Tuning a helical minibinder against an Omegavirus minor tail protein

The starting design is a 90-residue minibinder that lays its third and fourth helices across strands and an adjoining loop of its target, a minor tail protein from Omegavirus. All structures and binding effects here are computed, not measured.

Target: MDIYYAVFVYNDPENTGWATYIHPTSGYVWVELDSGTGDFMSPADVRTVNTGDEYRFRGALKRMEVQR

Starting design: MSERIAEELIKVMEEIRESLKKIPGMDKLVKKAEKIIRLGKEKNYKEFMKNIIQFKRDLVKELDNMSEKASIFLIDKMRQLAALIKKAMQ

Here is the predicted structure of the unmutated complex.
């Protein structure tokens, strides 16, 4: 699933990037870090910068989990 | 970069290459993995690391074009690459 959220990772507000993809079957989140590299991350390590987006992000993850 | 870490990165890339060979339509990624393996064996570590980083981005775009089992395997390998790259940068 393609997504587009500004995020921070590892509960670190200074470690930011863009979440651009959720792998449907594993739930891992692809994050393009501001450092210039991309990594798959556990959804537990990813939070949206905009708090209004967080429930939408979590809702997408939950819908994928149900459909598995 | 230590030669031990480079050897581990090469091994993971070889596992990725062999998995991709079994997946229809992945010939371009197979060739990129082969180039990366050559760069590592030649000890061209700057280009090796640069090409691994870009390869991960290219592979993400193809995860929906393969079986569920194959995509899960490759994500695990990509996470192994990320951990080794982090070690190499210490």
């Amino acid at each position: 699933m393609d997504i587009y959220y500004a995020v921070f990772v590892y509960n670190d507000p200074e470690n930011t990037g863009w979440a651009t993809y959720i792998h449907p079957t594993s739930g891992y989140v692809w994050v393009e870090l501001d450092s210039g590299t991309g990594d798959f991350m556990s959804p537990a390590d990813v939070r949206t910068v905009n708090t209004g987006d967080e429930y939408r992000f979590r809702g997408a993850l939950k819908r994928m989990e149900v459909q598995r | 970069m230590s030669e031990r870490i480079a050897e581990e990165l090469i091994k993971v890339m070889e596992e990725i290459r062999e998995s991709l060979k079994k997946i229809p339509g992945m010939d371009k990624l197979v060739k990129k993995a082969e180039k990366i393996i050559r760069l590592g064996k030649e000890k061209n570590y700057k280009e090796f690391m640069k090409n691994i980083i870009q390869f991960k981005r290219d592979l993400v775009k193809e995860l929906d074009n393969m079986s569920e089992k194959a995509s899960i395997f490759l994500i695990d390998k990509m996470r192994q690459l990320a951990a080794l790259i982090k070690k190499a940068m210490q």

Binder residues Val60, Leu63, Ile75, Met78 and Arg79 cover an aromatic patch formed by the target's Tyr21, His23, Tyr28, Trp30 and Phe40. Around it, the binder's Lys56 and Arg57 form salt bridges, while its Asp64 and Ser71 make hydrogen bonds. Each variant carries one mutation of the parent, the best binder so far.

Problem: Arg57, in helix 3, forms a salt bridge with target Glu32 and a hydrogen bond to the target's Gly36 backbone. Is predicted binding weaker or stronger with leucine in its place?

Solution: Weaker. Leucine rests against target Trp30 but makes neither polar contact, probably a poor trade beside an acidic residue.

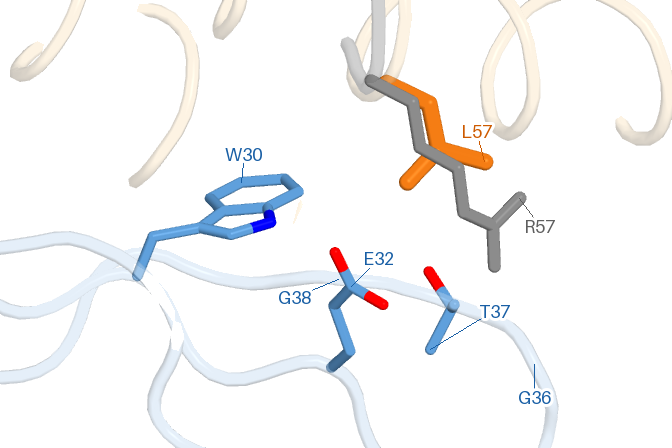
Leucine (orange) in place of Arg57 (gray), with target residues including Trp30, Glu32 and Gly36 in blue. The close-ups each come from a single predicted structure, whose polar contacts are dashed; a bond that most other predictions lack is treated as absent in the text.

Problem: Arg79, in helix 4, lies against target Tyr28 and Phe40. Evaluate the effect on affinity of valine in its place.

Solution: Predicted affinity decreases. Valine keeps the contact with target Tyr28 but loses Phe40, apparently too short to span both rings.

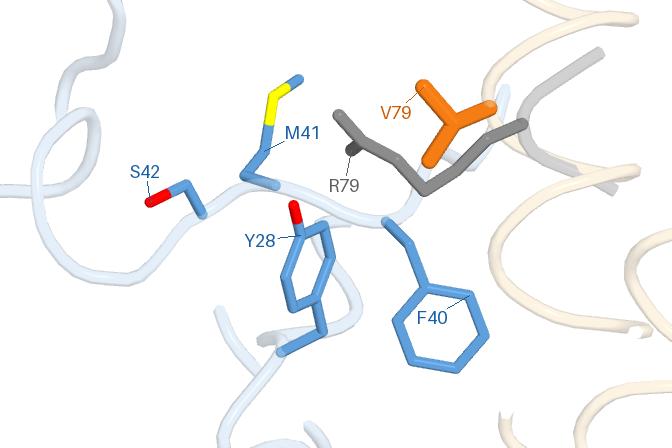
Valine in place of Arg79, with target Tyr28 and Phe40.

Problem: Ile75, in helix 4, nestles among target His23, Tyr28 and Phe40. Would skipping the variant with tyrosine in its place mean missing a better binder?

Solution: No, predicted binding declines sharply. No reliable bound arrangement emerges, perhaps because the space among three target rings cannot hold a fourth.

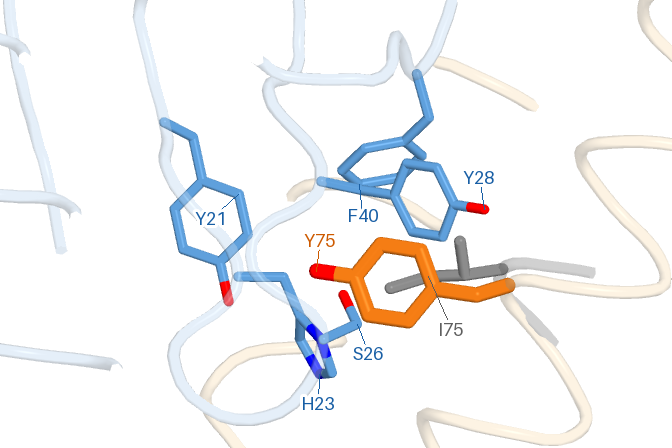
Tyrosine in place of Ile75, overlaid on the parent's pose, with target His23, Tyr28 and Phe40.

Problem: Glu68, in helix 4, touches Thr25 in a target loop. Does aspartate in its place weaken binding?

Solution: No, it is predicted to strengthen it, and this variant becomes the parent. Aspartate still touches target Thr25; its shorter chain may seat the same charge more comfortably against the loop.

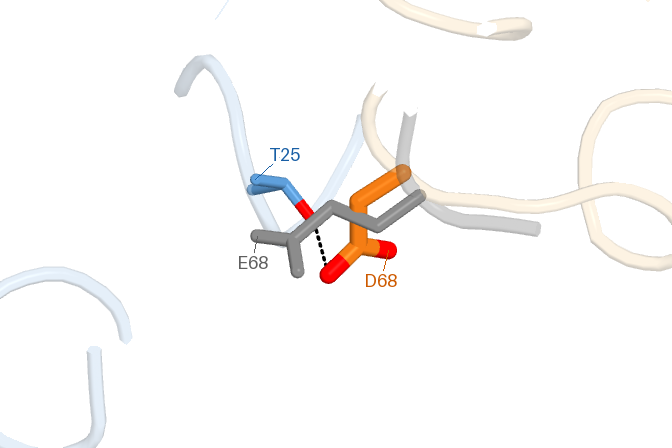
Aspartate in place of Glu68, with target Thr25.

Problem: In this parent, Arg79 contacts target Tyr28 and Phe40 and also hydrogen-bonds to the latter's backbone. Evaluate alanine in its place: better binder, worse binder, or equivalent?

Solution: A far worse binder in prediction, with no dependable placement on the target. As with valine, lost reach is the likely cause, and alanine offers even less surface to the rings.

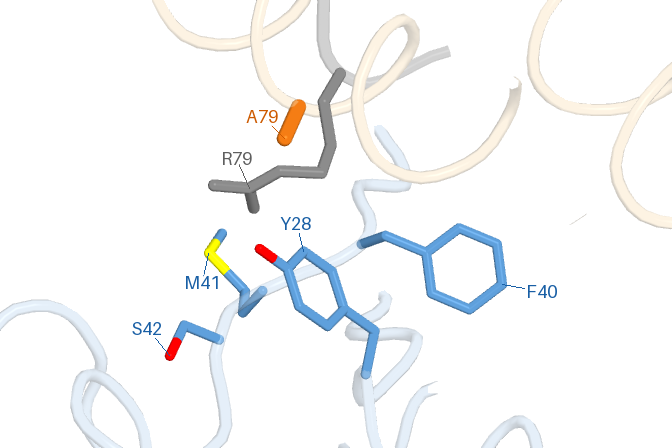
Alanine in place of Arg79, with target Tyr28 and Phe40.

Problem: Val60, in helix 3, sits against target Trp30 and Phe40. Is the binder weaker or stronger with tyrosine in its place?

Solution: Neither; computed binding is about the same, so valine stays. Tyrosine keeps both contacts and reaches target Tyr21, suggesting room for a ring but little reward for it.

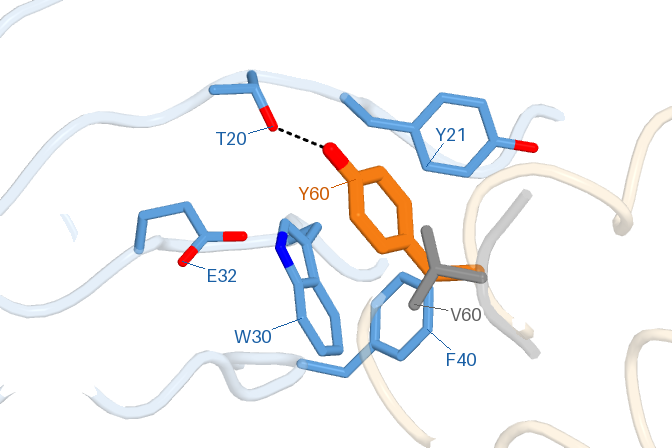
Tyrosine in place of Val60, with target Tyr21, Trp30 and Phe40.

Problem: Ile72, in helix 4, only grazes target His23, Thr25 and Ser26. How does leucine in its place affect affinity?

Solution: There is no discernible effect on predicted affinity, and isoleucine stays. Leucine meets all three more fully, but hydrophobic contact with this fairly polar stretch may be worth little.

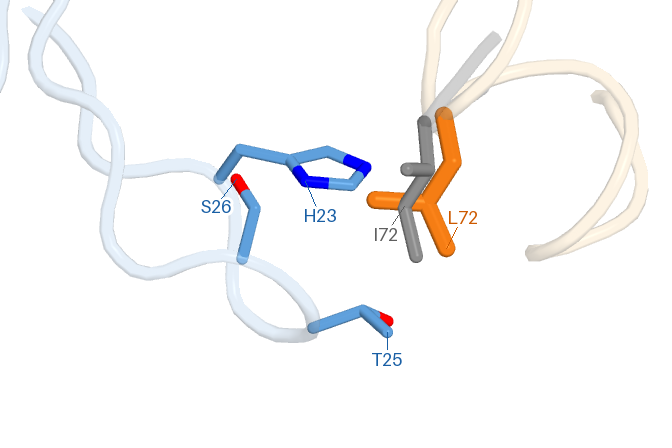
Leucine in place of Ile72, with target His23, Thr25 and Ser26.

Problem: Lys56, in helix 3, forms a salt bridge with target Asp39 and hydrogen-bonds to the target's Gly38 backbone. Would leaving out the variant with tyrosine in its place cost us a better binder?

Solution: No, modelled binding falls steeply, and the complex becomes uncertain. Tyrosine lacks lysine's charge, and its rigid ring may fit badly against the target strand.

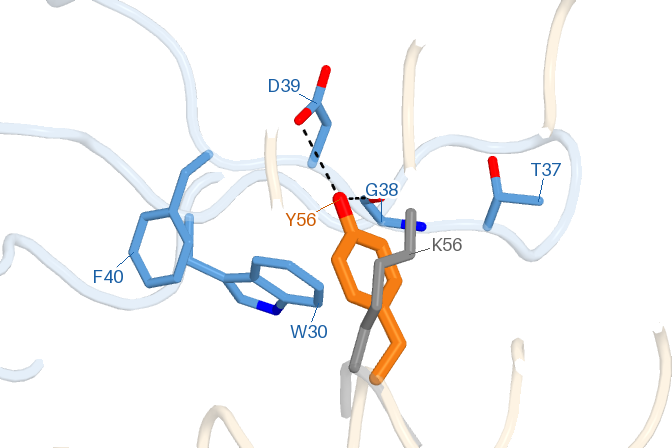
Tyrosine in place of Lys56, with target Trp30, Gly38 and Asp39.

Problem: Asp64, in the loop between helices 3 and 4, touches target Tyr21 and hydrogen-bonds to it. Does alanine in its place weaken binding?

Solution: Yes, greatly, according to the prediction, which no longer places the binder convincingly. A methyl group cannot make that hydrogen bond, which probably anchors the binder's loop.

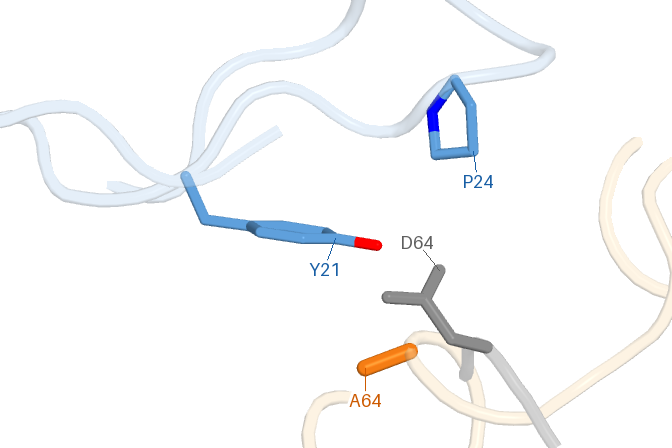
Alanine in place of Asp64, with target Tyr21 and Pro24.

Problem: Asp68 rests against target Thr25. Is the binder better, worse or equivalent with leucine in its place?

Solution: Worse, as modelled. Leucine still touches the threonine, so contact alone seems insufficient; the target's hydroxyl probably prefers a polar partner.

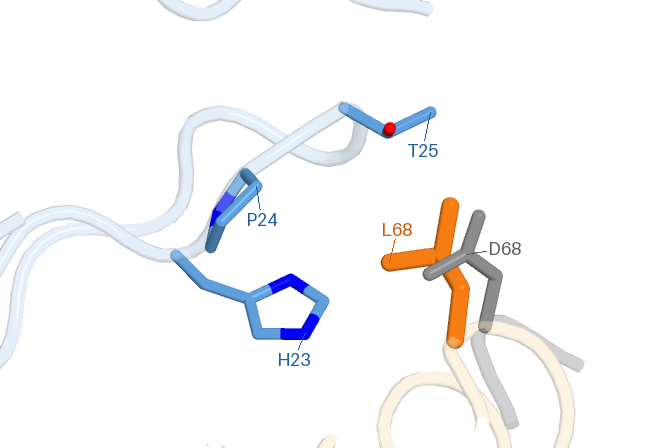
Leucine in place of Asp68, with target His23, Pro24 and Thr25.

Problem: Weaker or stronger: the binder with isoleucine in place of Val60, which contacts target Trp30 and Phe40?

Solution: Much weaker, by prediction. Isoleucine touches target Tyr21, Trp30 and Phe40, just as the larger, tolerated tyrosine does, so neither contacts nor size alone explains the loss.

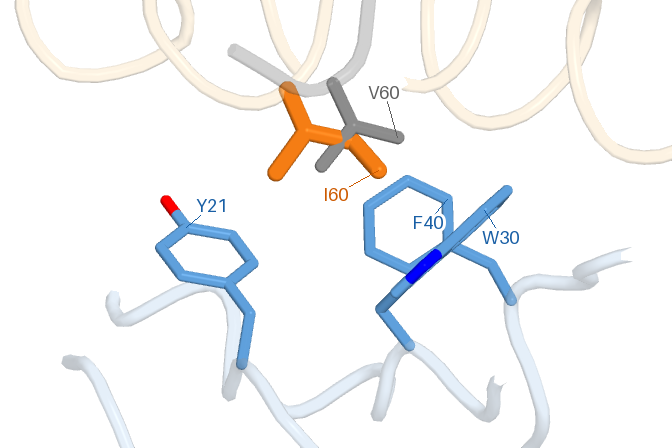
Isoleucine in place of Val60, with target Tyr21, Trp30 and Phe40.

Problem: In the parent carrying Asp68, Ile75 still meets target His23, Tyr28 and Phe40. Would passing over tyrosine in its place now mean missing a better binder?

Solution: No, predicted binding again drops sharply, with no trustworthy bound structure. Failure in both parents supports the idea of a tight site.

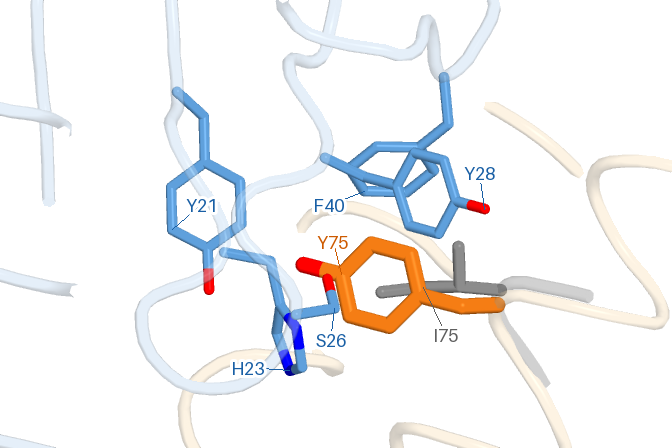
Tyrosine in place of Ile75, superimposed on the parent's pose, with target His23, Tyr28 and Phe40.

Problem: Lys56 still pairs with target Asp39 and bonds to the target's Gly38 backbone. Would skipping the variant with glutamine in its place mean missing a better binder?

Solution: Yes, it is predicted to bind better and becomes the parent. Glutamine gives up both polar contacts and leans on target Trp30. Meanwhile, binder Val60 and Leu63 gain contact with target Tyr21, and binder Arg79 gains a hydrogen bond to target Tyr28. The helices may settle better overall. Since the salt bridge appears dispensable, tyrosine's trouble here more likely comes from its shape.

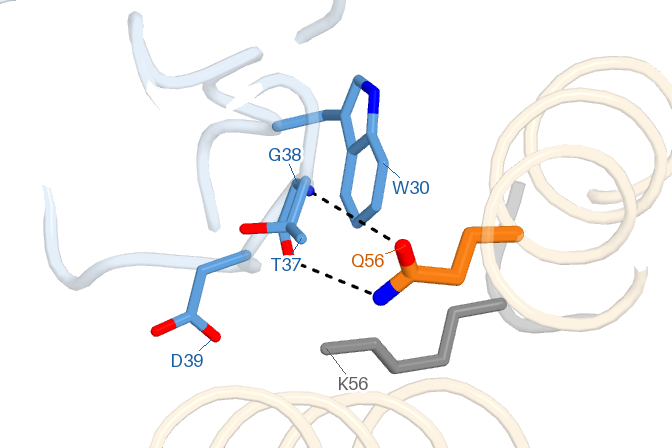
Glutamine in place of Lys56, with target Trp30, Gly38 and Asp39.

Problem: Ala82, in helix 4, touches target Asp39. Does serine in its place weaken binding?

Solution: No, it strengthens computed binding, and this variant becomes the parent. Serine keeps the contact and adds a hydrogen bond to the target's Gly38 backbone, the likely source of the gain. That backbone lost a partner when binder Lys56 was replaced.

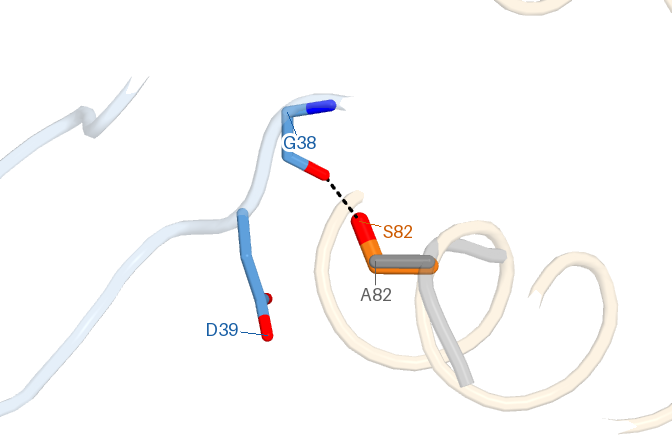
Serine in place of Ala82, with target Gly38 and Asp39.

Problem: Arg57 now lies against target Glu32 and hydrogen-bonds to the target's Gly36 backbone. Evaluate lysine in its place: better, worse or equivalent?

Solution: Equivalent in prediction, so arginine stays. Lysine loses the backbone bond but still touches target Glu32. Taken with the leucine result, this suggests that positive charge matters more here than that bond.

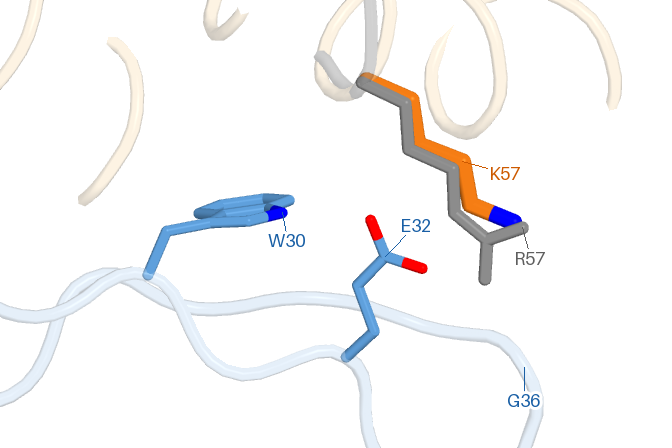
Lysine in place of Arg57, with target Trp30, Glu32 and Gly36.

Problem: Ser19, in the binder's first helix, has no lasting contact with the target. Is binding weaker or stronger with glutamine in its place?

Solution: Neither, as computed, and serine stays. Glutamine also makes no lasting contact, which probably explains the indifference.

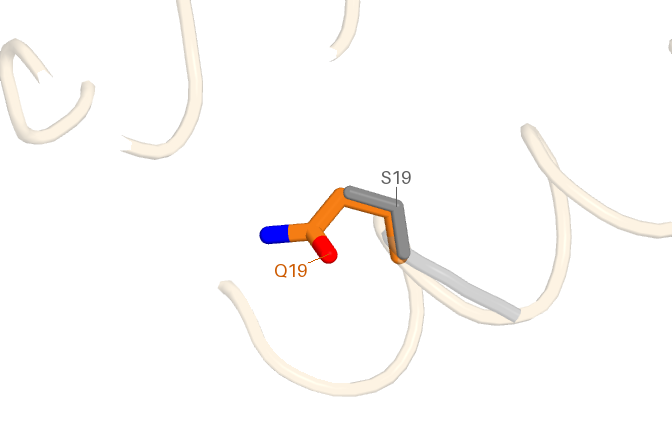
Glutamine in place of Ser19, with no target residue near enough to show.

The best design carries glutamine in place of Lys56, aspartate in place of Glu68 and serine in place of Ala82. It is predicted to bind far better than the start, with a confidently modelled interface in which Asp68 also hydrogen-bonds to target Thr25.

Final design: MSERIAEELIKVMEEIRESLKKIPGMDKLVKKAEKIIRLGKEKNYKEFMKNIIQFQRDLVKELDNMSDKASIFLIDKMRQLSALIKKAMQ

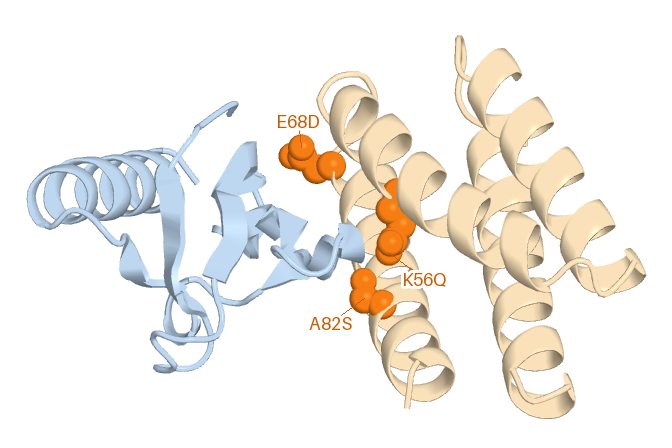
The final complex, with the target pale blue, the binder pale orange and the mutated side chains as orange spheres.

Against this target, the predictions favor a binder that covers the aromatic patch with Val60, Leu63, Ile75 and Met78, backed by the long side chain of Arg79. The roles of Leu63 and Met78 rest on modelled contacts alone. Around that core, they favor polar binder residues: glutamine at 56, arginine or lysine at 57, aspartate at 64 and 68 facing target Tyr21 and Thr25, and serine at 82 facing the target's backbone.

In the binder, they disfavor tyrosine at 56 or 75, leucine at 57 or 68, alanine at 64 and short side chains at 79. Position 60 needs care, since it accepts tyrosine but not isoleucine. Extra contact at 60 or 72 brings no predicted gain, whereas every retained mutation installs a modestly sized polar side chain at the edge of the aromatic patch.